The target was single-stranded DNA-binding protein.

Target sequence: MPELKSWERSQICGNIGSVEVKRSREQTPYIEMRVCVDRHSGGNKQAVWYKVLMFGTMARDGEALKARYTIGRQVIVEGRPQNEAYKKGDGSAGLDQAIIAISMPELVGSRQQAKAA

Starting antibody Fv, numbered sequentially along each chain: VH: QVQLPESGPRLVKPSETLSLTCSVSGESIDSWKSLWTWIRQHPGKGLEWIGNINYEGYANYSPSLKTRLTISIDTSKNQFYLRLNSATAADTAVYYCARREPPSILSILYPQGMGVWGQGTTVTVSS VL: DIVMTQSPLSLPVTPGEPASISCRSSQSLLDSKGKNALDWYLQKPGQSPQLLIYLASNRASGVPDRFSGSGSGTYFTLKISRVEAEDVGVYYCMQGLRIPDTFGQGTKVEIK

Predicted complex (target, then binder):
Amino acid sequence: MPELKSWERSQICGNIGSVEVKRSREQTPYIEMRVCVDRHSGGNKQAVWYKVLMFGTMARDGEALKARYTIGRQVIVEGRPQNEAYKKGDGSAGLDQAIIAISMPELVGSRQQAKAA
Amino acid sequence: QVQLPESGPRLVKPSETLSLTCSVSGESIDSWKSLWTWIRQHPGKGLEWIGNINYEGYANYSPSLKTRLTISIDTSKNQFYLRLNSATAADTAVYYCARREPPSILSILYPQGMGVWGQGTTVTVSS
Amino acid sequence: DIVMTQSPLSLPVTPGEPASISCRSSQSLLDSKGKNALDWYLQKPGQSPQLLIYLASNRASGVPDRFSGSGSGTYFTLKISRVEAEDVGVYYCMQGLRIPDTFGQGTKVEIK
Repeated sequence: MPELKSWERSQICGNIGSVEVKRSREQTPYIEMRVCVDRHSGGNKQAVWYKVLMFGTMARDGEALKARYTIGRQVIVEGRPQNEAYKKGDGSAGLDQAIIAISMPELVGSRQQAKAA
Repeated sequence: QVQLPESGPRLVKPSETLSLTCSVSGESIDSWKSLWTWIRQHPGKGLEWIGNINYEGYANYSPSLKTRLTISIDTSKNQFYLRLNSATAADTAVYYCARREPPSILSILYPQGMGVWGQGTTVTVSS
Repeated sequence: DIVMTQSPLSLPVTPGEPASISCRSSQSLLDSKGKNALDWYLQKPGQSPQLLIYLASNRASGVPDRFSGSGSGTYFTLKISRVEAEDVGVYYCMQGLRIPDTFGQGTKVEIK
């Protein structure tokens, strides 16, 4: 093999803003969860939104999972980072920050309110 | 190394069912990211997409064959299957199985092409 | 069904020179995220098809960099910067945007 296997891993902790049960055009089921992470830098706070994608066994009973992963809950997500640049409506650059979950998002403690997107 | 050998009868009589098996090796067929695909090529002609199936058993079919066509999957045997009822001479072709590439975020929403193909098996429908 | 039309259908080539094949779709293959669901395949004589290009411009693993894909919407081009003898065969474009997936008629590339 010309190179050894490389890998990337990301972990975030944030609050659930939305959970959608989806199917691709070919009917592959998945869950799209939007998670807000507050970043602090130089005394400033910035809300950063992640698209968390759950596939395979993690999407098997998506409606039950949607009932469990309610808006405002805090979760820890671990997975493979997948980022995609796009062009916004005004012509400027945007970034879809996504994580392909490798395990079920871990619910943390008490319920917290979802942050605005 | 993923391999997709096709197998089944090479001669089928008209009106009988054309049945083929794709045996997947080197990877589990029980993969949310893969679409297990059948494609055929008539003698001297181009490629024709027949259909695909996902790991849950949801199949998509070419409209021209849909009424006669069944694609199925058996994850315990790591195989997927093609059944085409009421075969006619027009079904004579080389039949390929194929897998779409393993995913990135792009592949689940916009599946990548067929990156792995079987060697093909010729099926002749004649008396 | 989305109709895929290739041009030319026959392309005699001289080794060492560039070659170009076009593919036109009856509907746009461009989505809202700027991706084009267009693949290119090569079927060498006596072999199964092999993927060259996916999503209009991405080379598949192991494909030499003399192959490049471009285009958007309804018009796409496969270019070979310097044709080699091993590049002979039939080239197909395919759209994967809408079921059923559909192929072009093929372009036969052969040494003249």

All structures and binding effects described here came from computation rather than experiment.

The first variant combined heavy-chain Asn54→Ser/Glu56→Phe/Pro111→Val with light-chain Arg98→Asp. In CDR-H2, Asn54 had hydrogen-bonded to the backbone of target Gln27, and Glu56 had formed a salt bridge with target Arg23 while resting on Pro29. Pro111 (CDR-H3) had lain against target Glu26, and Arg98 (CDR-L3) had grazed target Arg25. The mutations were predicted to render the binder less potent than the parent sequence, which was retained. The variant could not be placed reliably on the target. Loss of the polar CDR-H2 contacts was a plausible cause, since phenylalanine cannot pair with a charge and serine has a shorter reach than asparagine.

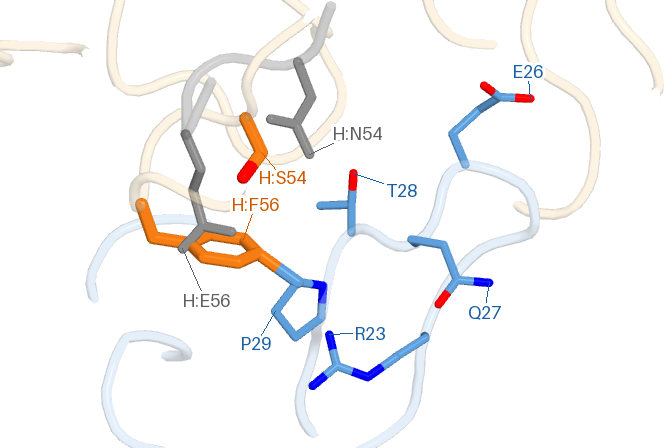
Heavy-chain Glu56→Phe/Asn54→Ser near target Arg23, Gln27 and Pro29, with old side chains in gray, new ones in orange and target residues in blue. Only one of the repeated predictions is pictured each time, with dashes for its possible hydrogen bonds; a bond that most other predictions lack is treated as absent in the text.

Heavy-chain Glu56→Trp/Asn60→Ile replaced the same salt-bridging glutamate and a CDR-H2 asparagine at the fringe of target Glu26. Set against the parent sequence, this variant was computed to bind less well and was dropped. Again no dependable binding mode emerged. A bulky, uncharged indole may have suited the site beside target Arg23 poorly, although the isoleucine could also have contributed.

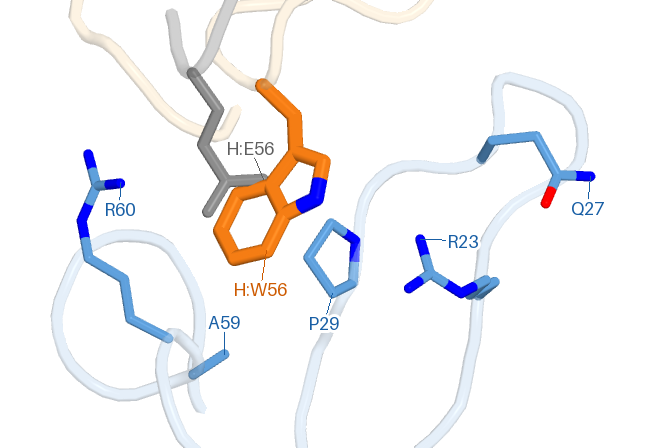
Heavy-chain Glu56→Trp near target Arg23, Gln27 and Pro29.

Heavy-chain Leu35→Val was paired with light-chain Arg98→Glu. Leu35 (CDR-H1) had packed against target Glu26, whereas Arg98 had only brushed target Arg25. The modelled hold on the target became tighter, and this variant became the parent sequence. Val35 kept the Glu26 contact, Glu98 remained peripheral, and light-chain Leu97 lost its backbone hydrogen bond to target Arg25. These contacts did not explain the gain, though replacing a positive charge with a negative one near Arg25 may have eased repulsion.

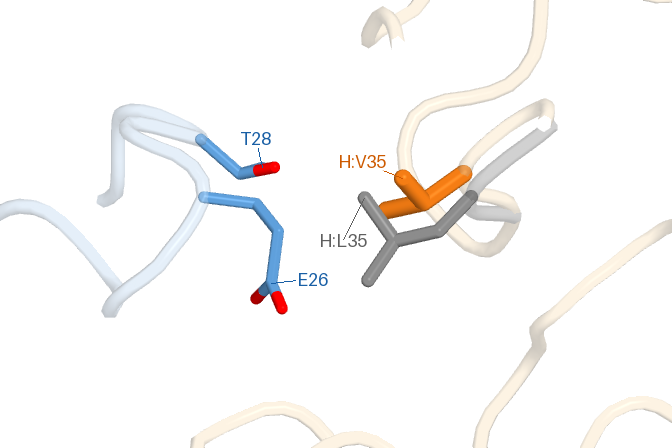
Heavy-chain Leu35→Val beside target Glu26 and Thr28.

Heavy-chain Tyr110→His and light-chain Lys35→Tyr both lay near target Glu84, which Tyr110 (CDR-H3) had skimmed and Lys35 (CDR-L1) had engaged in a salt bridge. In this binder, the pair left predicted binding essentially unaltered, and the parent sequence was kept. His110 made no consistent contact and Tyr35 scarcely reached Glu84. A salt bridge gained between light-chain Lys33 and target Asp96 may have offset the one removed.

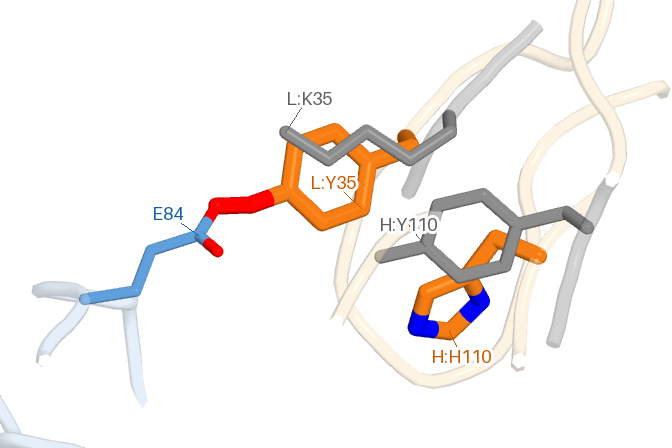
Light-chain Lys35→Tyr and heavy-chain Tyr110→His around target Glu84.

Heavy-chain Glu56→Arg/Tyr110→Gln was combined with light-chain Gly96→Asp/Leu97→Phe. In the parent sequence, Glu56 had rested on target Pro29 and Tyr110 had been marginal to target Glu84. In CDR-L3, the Gly96 backbone had hydrogen-bonded to target Arg25, which Leu97 touched only lightly. The calculations indicated a large impairment, and the variant was discarded. Its position on the target was uncertain. Arg56 may have been repelled by target Arg23, and a side chain at position 96 may have disturbed the backbone contact made by glycine.

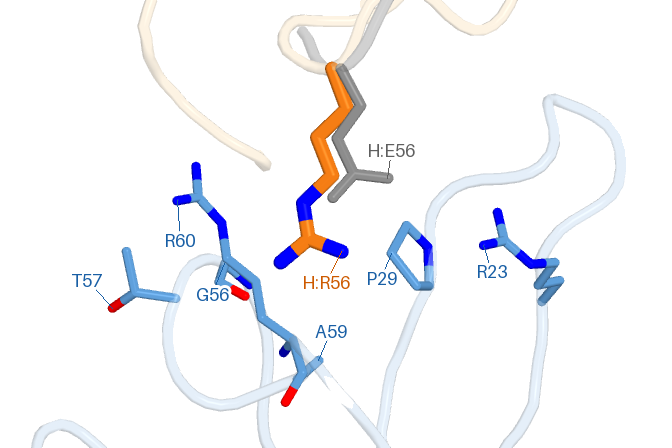
Heavy-chain Glu56→Arg, overlaid on the parent pose, near target Arg23, Pro29 and Arg60.

The next variant carried heavy-chain Tyr58→Ala/Arg100→Lys/Ile105→Asp/Ile108→Phe. Tyr58 (CDR-H2) had contacted target Gln27. In CDR-H3, Arg100 had sat near the like-charged target Arg25, Ile105 against target Gln82 and Ile100, and Ile108 against target Phe55. Predicted binding went up, and all four mutations were carried forward. The binder shifted on the target. Lys100, still near Arg25, formed a salt bridge with target Glu26. Asp105 met target Ser24 and hydrogen-bonded to the Arg25 backbone, while Phe108 lay on target Leu53. Ala58 still touched Gln27, which gained hydrogen bonds from heavy-chain Asn60 and the Ala59 backbone. Fuller polar engagement of this target loop probably helped, but no single mutation could be credited.

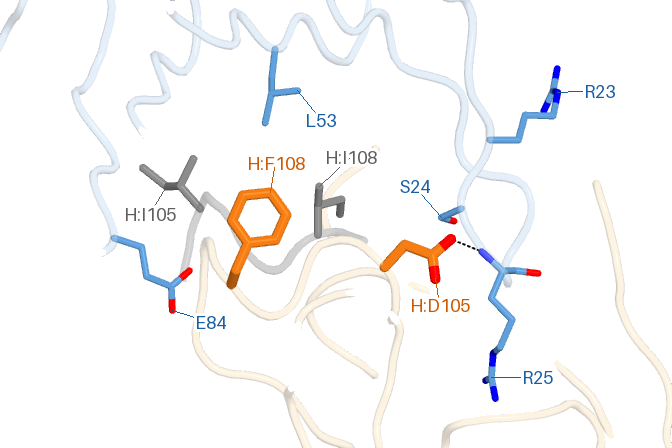
Heavy-chain Ile105→Asp/Ile108→Phe near target Ser24, Arg25 and Leu53, with the previous binder overlaid on the new pose.

Heavy-chain Tyr55→Trp/Leu109→Phe was introduced with light-chain Lys35→Pro/Glu98→Asp. Tyr55 (CDR-H2) had lain on target Pro29, and Leu109 (CDR-H3) among target Leu53, Phe55, Gln82 and Ile100. Lys35 had paired with target Glu84, while Glu98 had bordered target Arg25. This set was predicted to make the binder far less potent and was not adopted. No well-defined complex was obtained. Larger rings may have crowded the hydrophobic contacts, and proline both removed a charge and could have distorted CDR-L1.

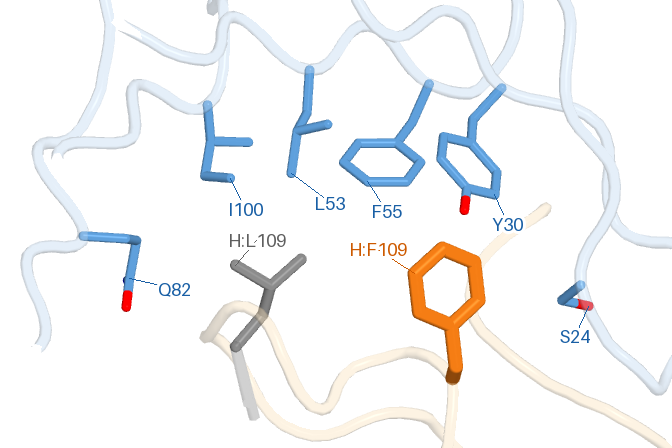
Heavy-chain Leu109→Phe, overlaid on the parent pose, among target Leu53, Phe55, Gln82 and Ile100.

Heavy-chain Leu106→Tyr/Ser107→Ala altered adjacent CDR-H3 residues, of which Leu106 had contacted target Tyr30 and Phe55, and Ser107 nothing consistently. Compared with the parent sequence, the variant showed superior computed binding and replaced it. The pose moved again. Tyr106 spread across target Leu53, Gln82, Glu84, Ala98 and Ile100 and hydrogen-bonded to Asp96, while Ala107 stayed clear of the target. Heavy-chain Asp105 gained a salt bridge with target Arg80, although heavy-chain Glu56 lost its bridge to Arg23. Tyrosine, offering both a broad ring and a hydroxyl, probably suited this mixed nonpolar and polar surface.

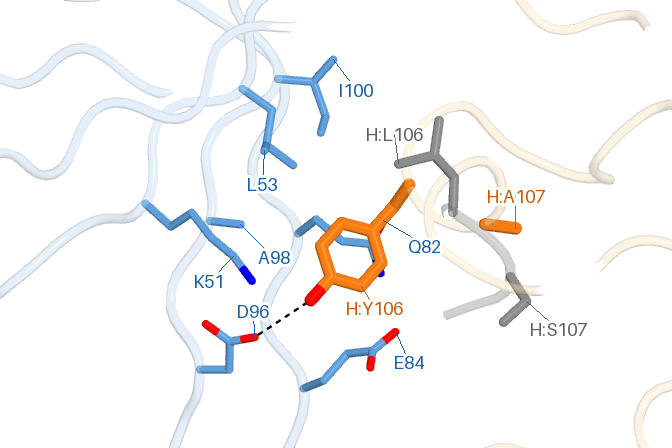
Heavy-chain Leu106→Tyr/Ser107→Ala near target Leu53, Gln82, Asp96 and Ile100, with the previous binder overlaid on the new pose.

In heavy-chain Tyr110→Ser/Gln112→Met, the tyrosine being replaced had by now formed a hydrogen bond to target Glu84, whereas Gln112 (CDR-H3) had no stable partner. The modelled hold was looser, so the parent sequence stood. Ser110 lost touch with the target, Met112 only grazed target Glu26, and heavy-chain Tyr106 left target Leu53. Serine was probably too short to reach Glu84. The earlier histidine may have been tolerated because Tyr110 had then contributed little.

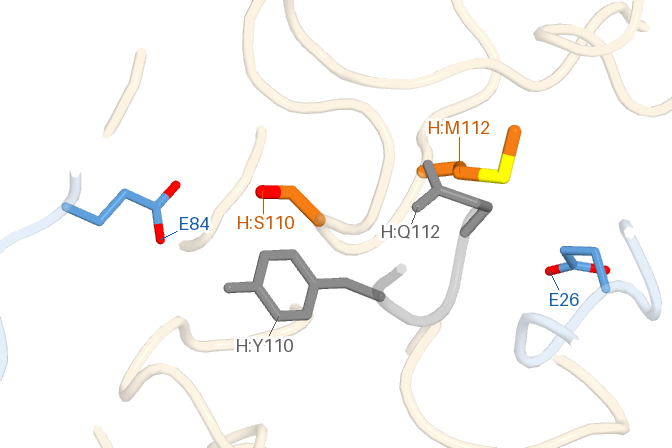
Heavy-chain Tyr110→Ser/Gln112→Met with target Glu84 and Glu26.

Heavy-chain Phe108→Pro/Gly113→Tyr replaced a ring that had lain against target Ser24, Thr28, Tyr30 and Phe55, and a CDR-H3 glycine without lasting contacts. The pair boosted predicted binding and entered the parent sequence. Pro108 settled against target Phe55 and Ile100, and Tyr113 did not engage the target. Heavy-chain Glu56 regained its salt bridge with target Arg23 and Asn54 its bond to the Gln27 backbone, while Asp105 still touched target Arg80 but lost the salt bridge. Adding proline and removing glycine may both have stiffened CDR-H3 in a useful shape.

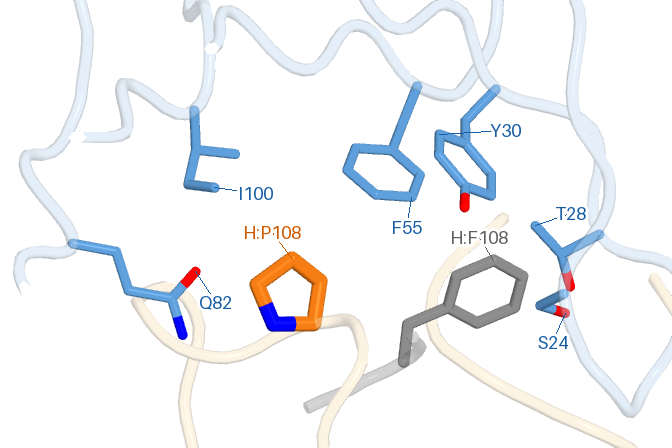
Heavy-chain Phe108→Pro near target Tyr30, Phe55 and Ile100.

Heavy-chain Trp32→Asn/Glu56→Tyr replaced the CDR-H1 tryptophan covering target Phe55 and Gly56, along with the glutamate contacting target Arg23 and Pro29. The predicted effect was a severe impairment, and neither mutation was kept. The variant could not be positioned with confidence. Losing a large nonpolar surface together with a charge pair was the likely reason.

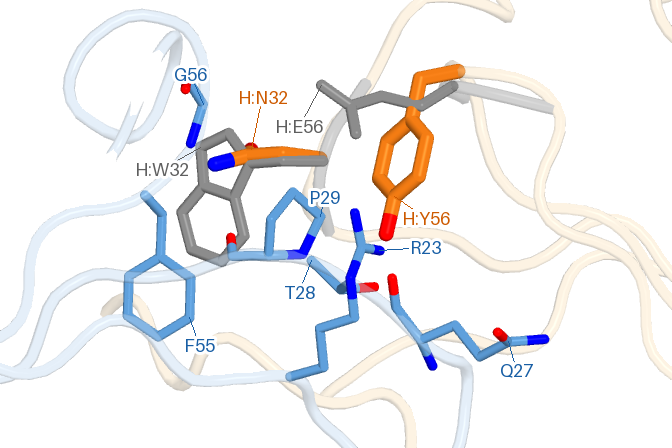
Heavy-chain Glu56→Tyr/Trp32→Asn, overlaid on the parent pose, near target Arg23, Pro29, Phe55 and Gly56.

Heavy-chain Lys33→Leu/Ala59→Asn/Gln112→Met followed. Lys33 (CDR-H1) had made no regular contact, the Ala59 backbone (CDR-H2) had hydrogen-bonded to target Gln27, and Gln112 had brushed target Glu26. Computed binding rose, and the variant became the parent sequence. Leu33 stayed off the target and Asn59 only skimmed Gln27, but Met112 and heavy-chain Lys100 packed against Glu26. Heavy-chain Asn60 gained a hydrogen bond to the target Arg25 backbone, and heavy-chain Tyr55 a contact with Pro29. A closer fit around this loop may have been responsible. Met112 had also appeared in a variant predicted to be weaker, so any benefit from it apparently depended on context.

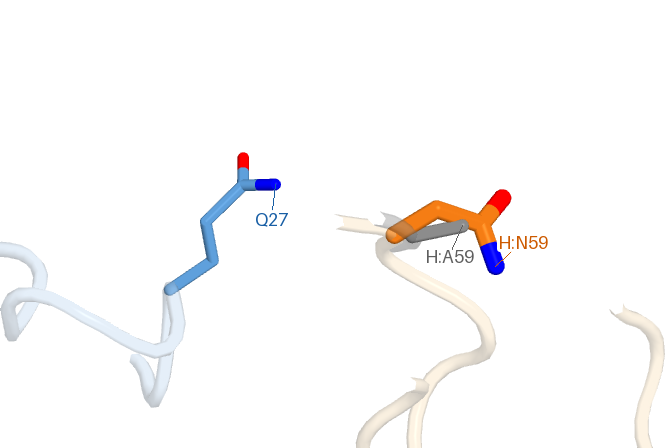
Heavy-chain Ala59→Asn beside target Gln27.

Heavy-chain Asn60→Arg/Tyr106→Gly changed two hydrogen-bonding residues. Asn60 had bonded to target Gln27 and the Arg25 backbone. Tyr106, by then lying against target Glu8, Arg80 and Pro81, had bonded to Arg9 and the Glu8 backbone. The mutations were expected to render the binder much less potent and were rejected. Arg60 lay along target Arg25, Glu26 and Gln27 without those hydrogen bonds, and Gly106 made only glancing contacts. Light-chain Glu98 and Ile99 also released target Arg25. Neither replacement appeared able to reproduce the original polar contacts.

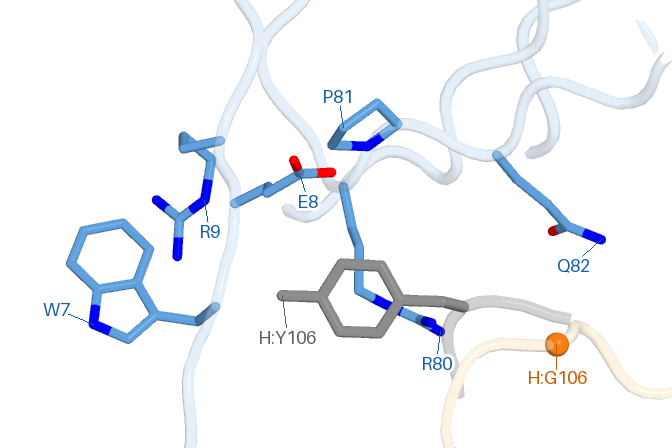
Heavy-chain Tyr106→Gly near target Glu8, Arg9, Arg80 and Pro81.

Heavy-chain Asn60→Ala/Pro108→Phe removed the same hydrogen-bonding amide and restored phenylalanine where proline had contacted target Phe55 and Ile100. Against the parent sequence, modelled binding was markedly inferior, and the variant was set aside. Ala60 had no persistent contact, Phe108 touched target Thr28 and Phe55, and heavy-chain Tyr106 lost target Glu8. The result was consistent with a preference for Asn60 and Pro108, though their effects were not separated.

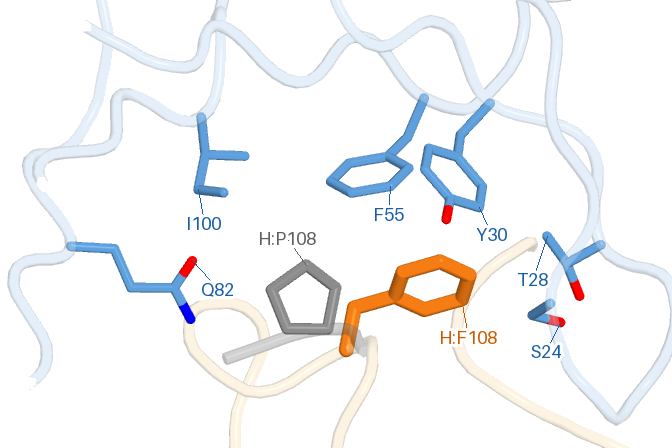
Heavy-chain Pro108→Phe near target Thr28, Phe55 and Ile100.

The best design was therefore the parent sequence established by heavy-chain Lys33→Leu/Ala59→Asn/Gln112→Met. It had a confidently modelled interface and was predicted to bind far better than the starting Fv.

Final sequence: VH: QVQLPESGPRLVKPSETLSLTCSVSGESIDSWLSVWTWIRQHPGKGLEWIGNINYEGANNYSPSLKTRLTISIDTSKNQFYLRLNSATAADTAVYYCARKEPPSDYAPLYPMYMGVWGQGTTVTVSS VL: DIVMTQSPLSLPVTPGEPASISCRSSQSLLDSKGKNALDWYLQKPGQSPQLLIYLASNRASGVPDRFSGSGSGTYFTLKISRVEAEDVGVYYCMQGLEIPDTFGQGTKVEIK

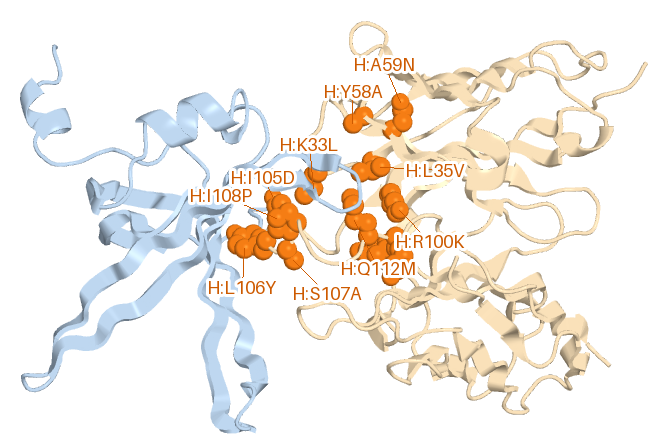
The final complex, with the target in pale blue, the binder in pale orange and side chains differing from the start as orange spheres.

Overall, the predictions favored close polar engagement of the target segment from Arg23 to Pro29. This came from an acid at heavy-chain 56, amides at heavy-chain 54 and 60, a lysine at heavy-chain 100 facing target Glu26, and CDR-L3 backbone groups and Asp101 around target Arg25. The hydrophobic patch around target Phe55 favored heavy-chain Trp32, a compact Pro108 and an aliphatic Leu109. Heavy-chain Tyr106 and Tyr110 supplied rings with hydrogen-bonding tips, while heavy-chain Asp105 and light-chain Lys33 and Lys35 complemented target Arg80, Asp96 and Glu84, respectively. The predictions disfavored aromatic or basic residues at heavy-chain 56, replacement of heavy-chain Asn60, and small residues in place of heavy-chain Trp32, Tyr106 or Tyr110. Because every variant combined mutations, these preferences remained inferences.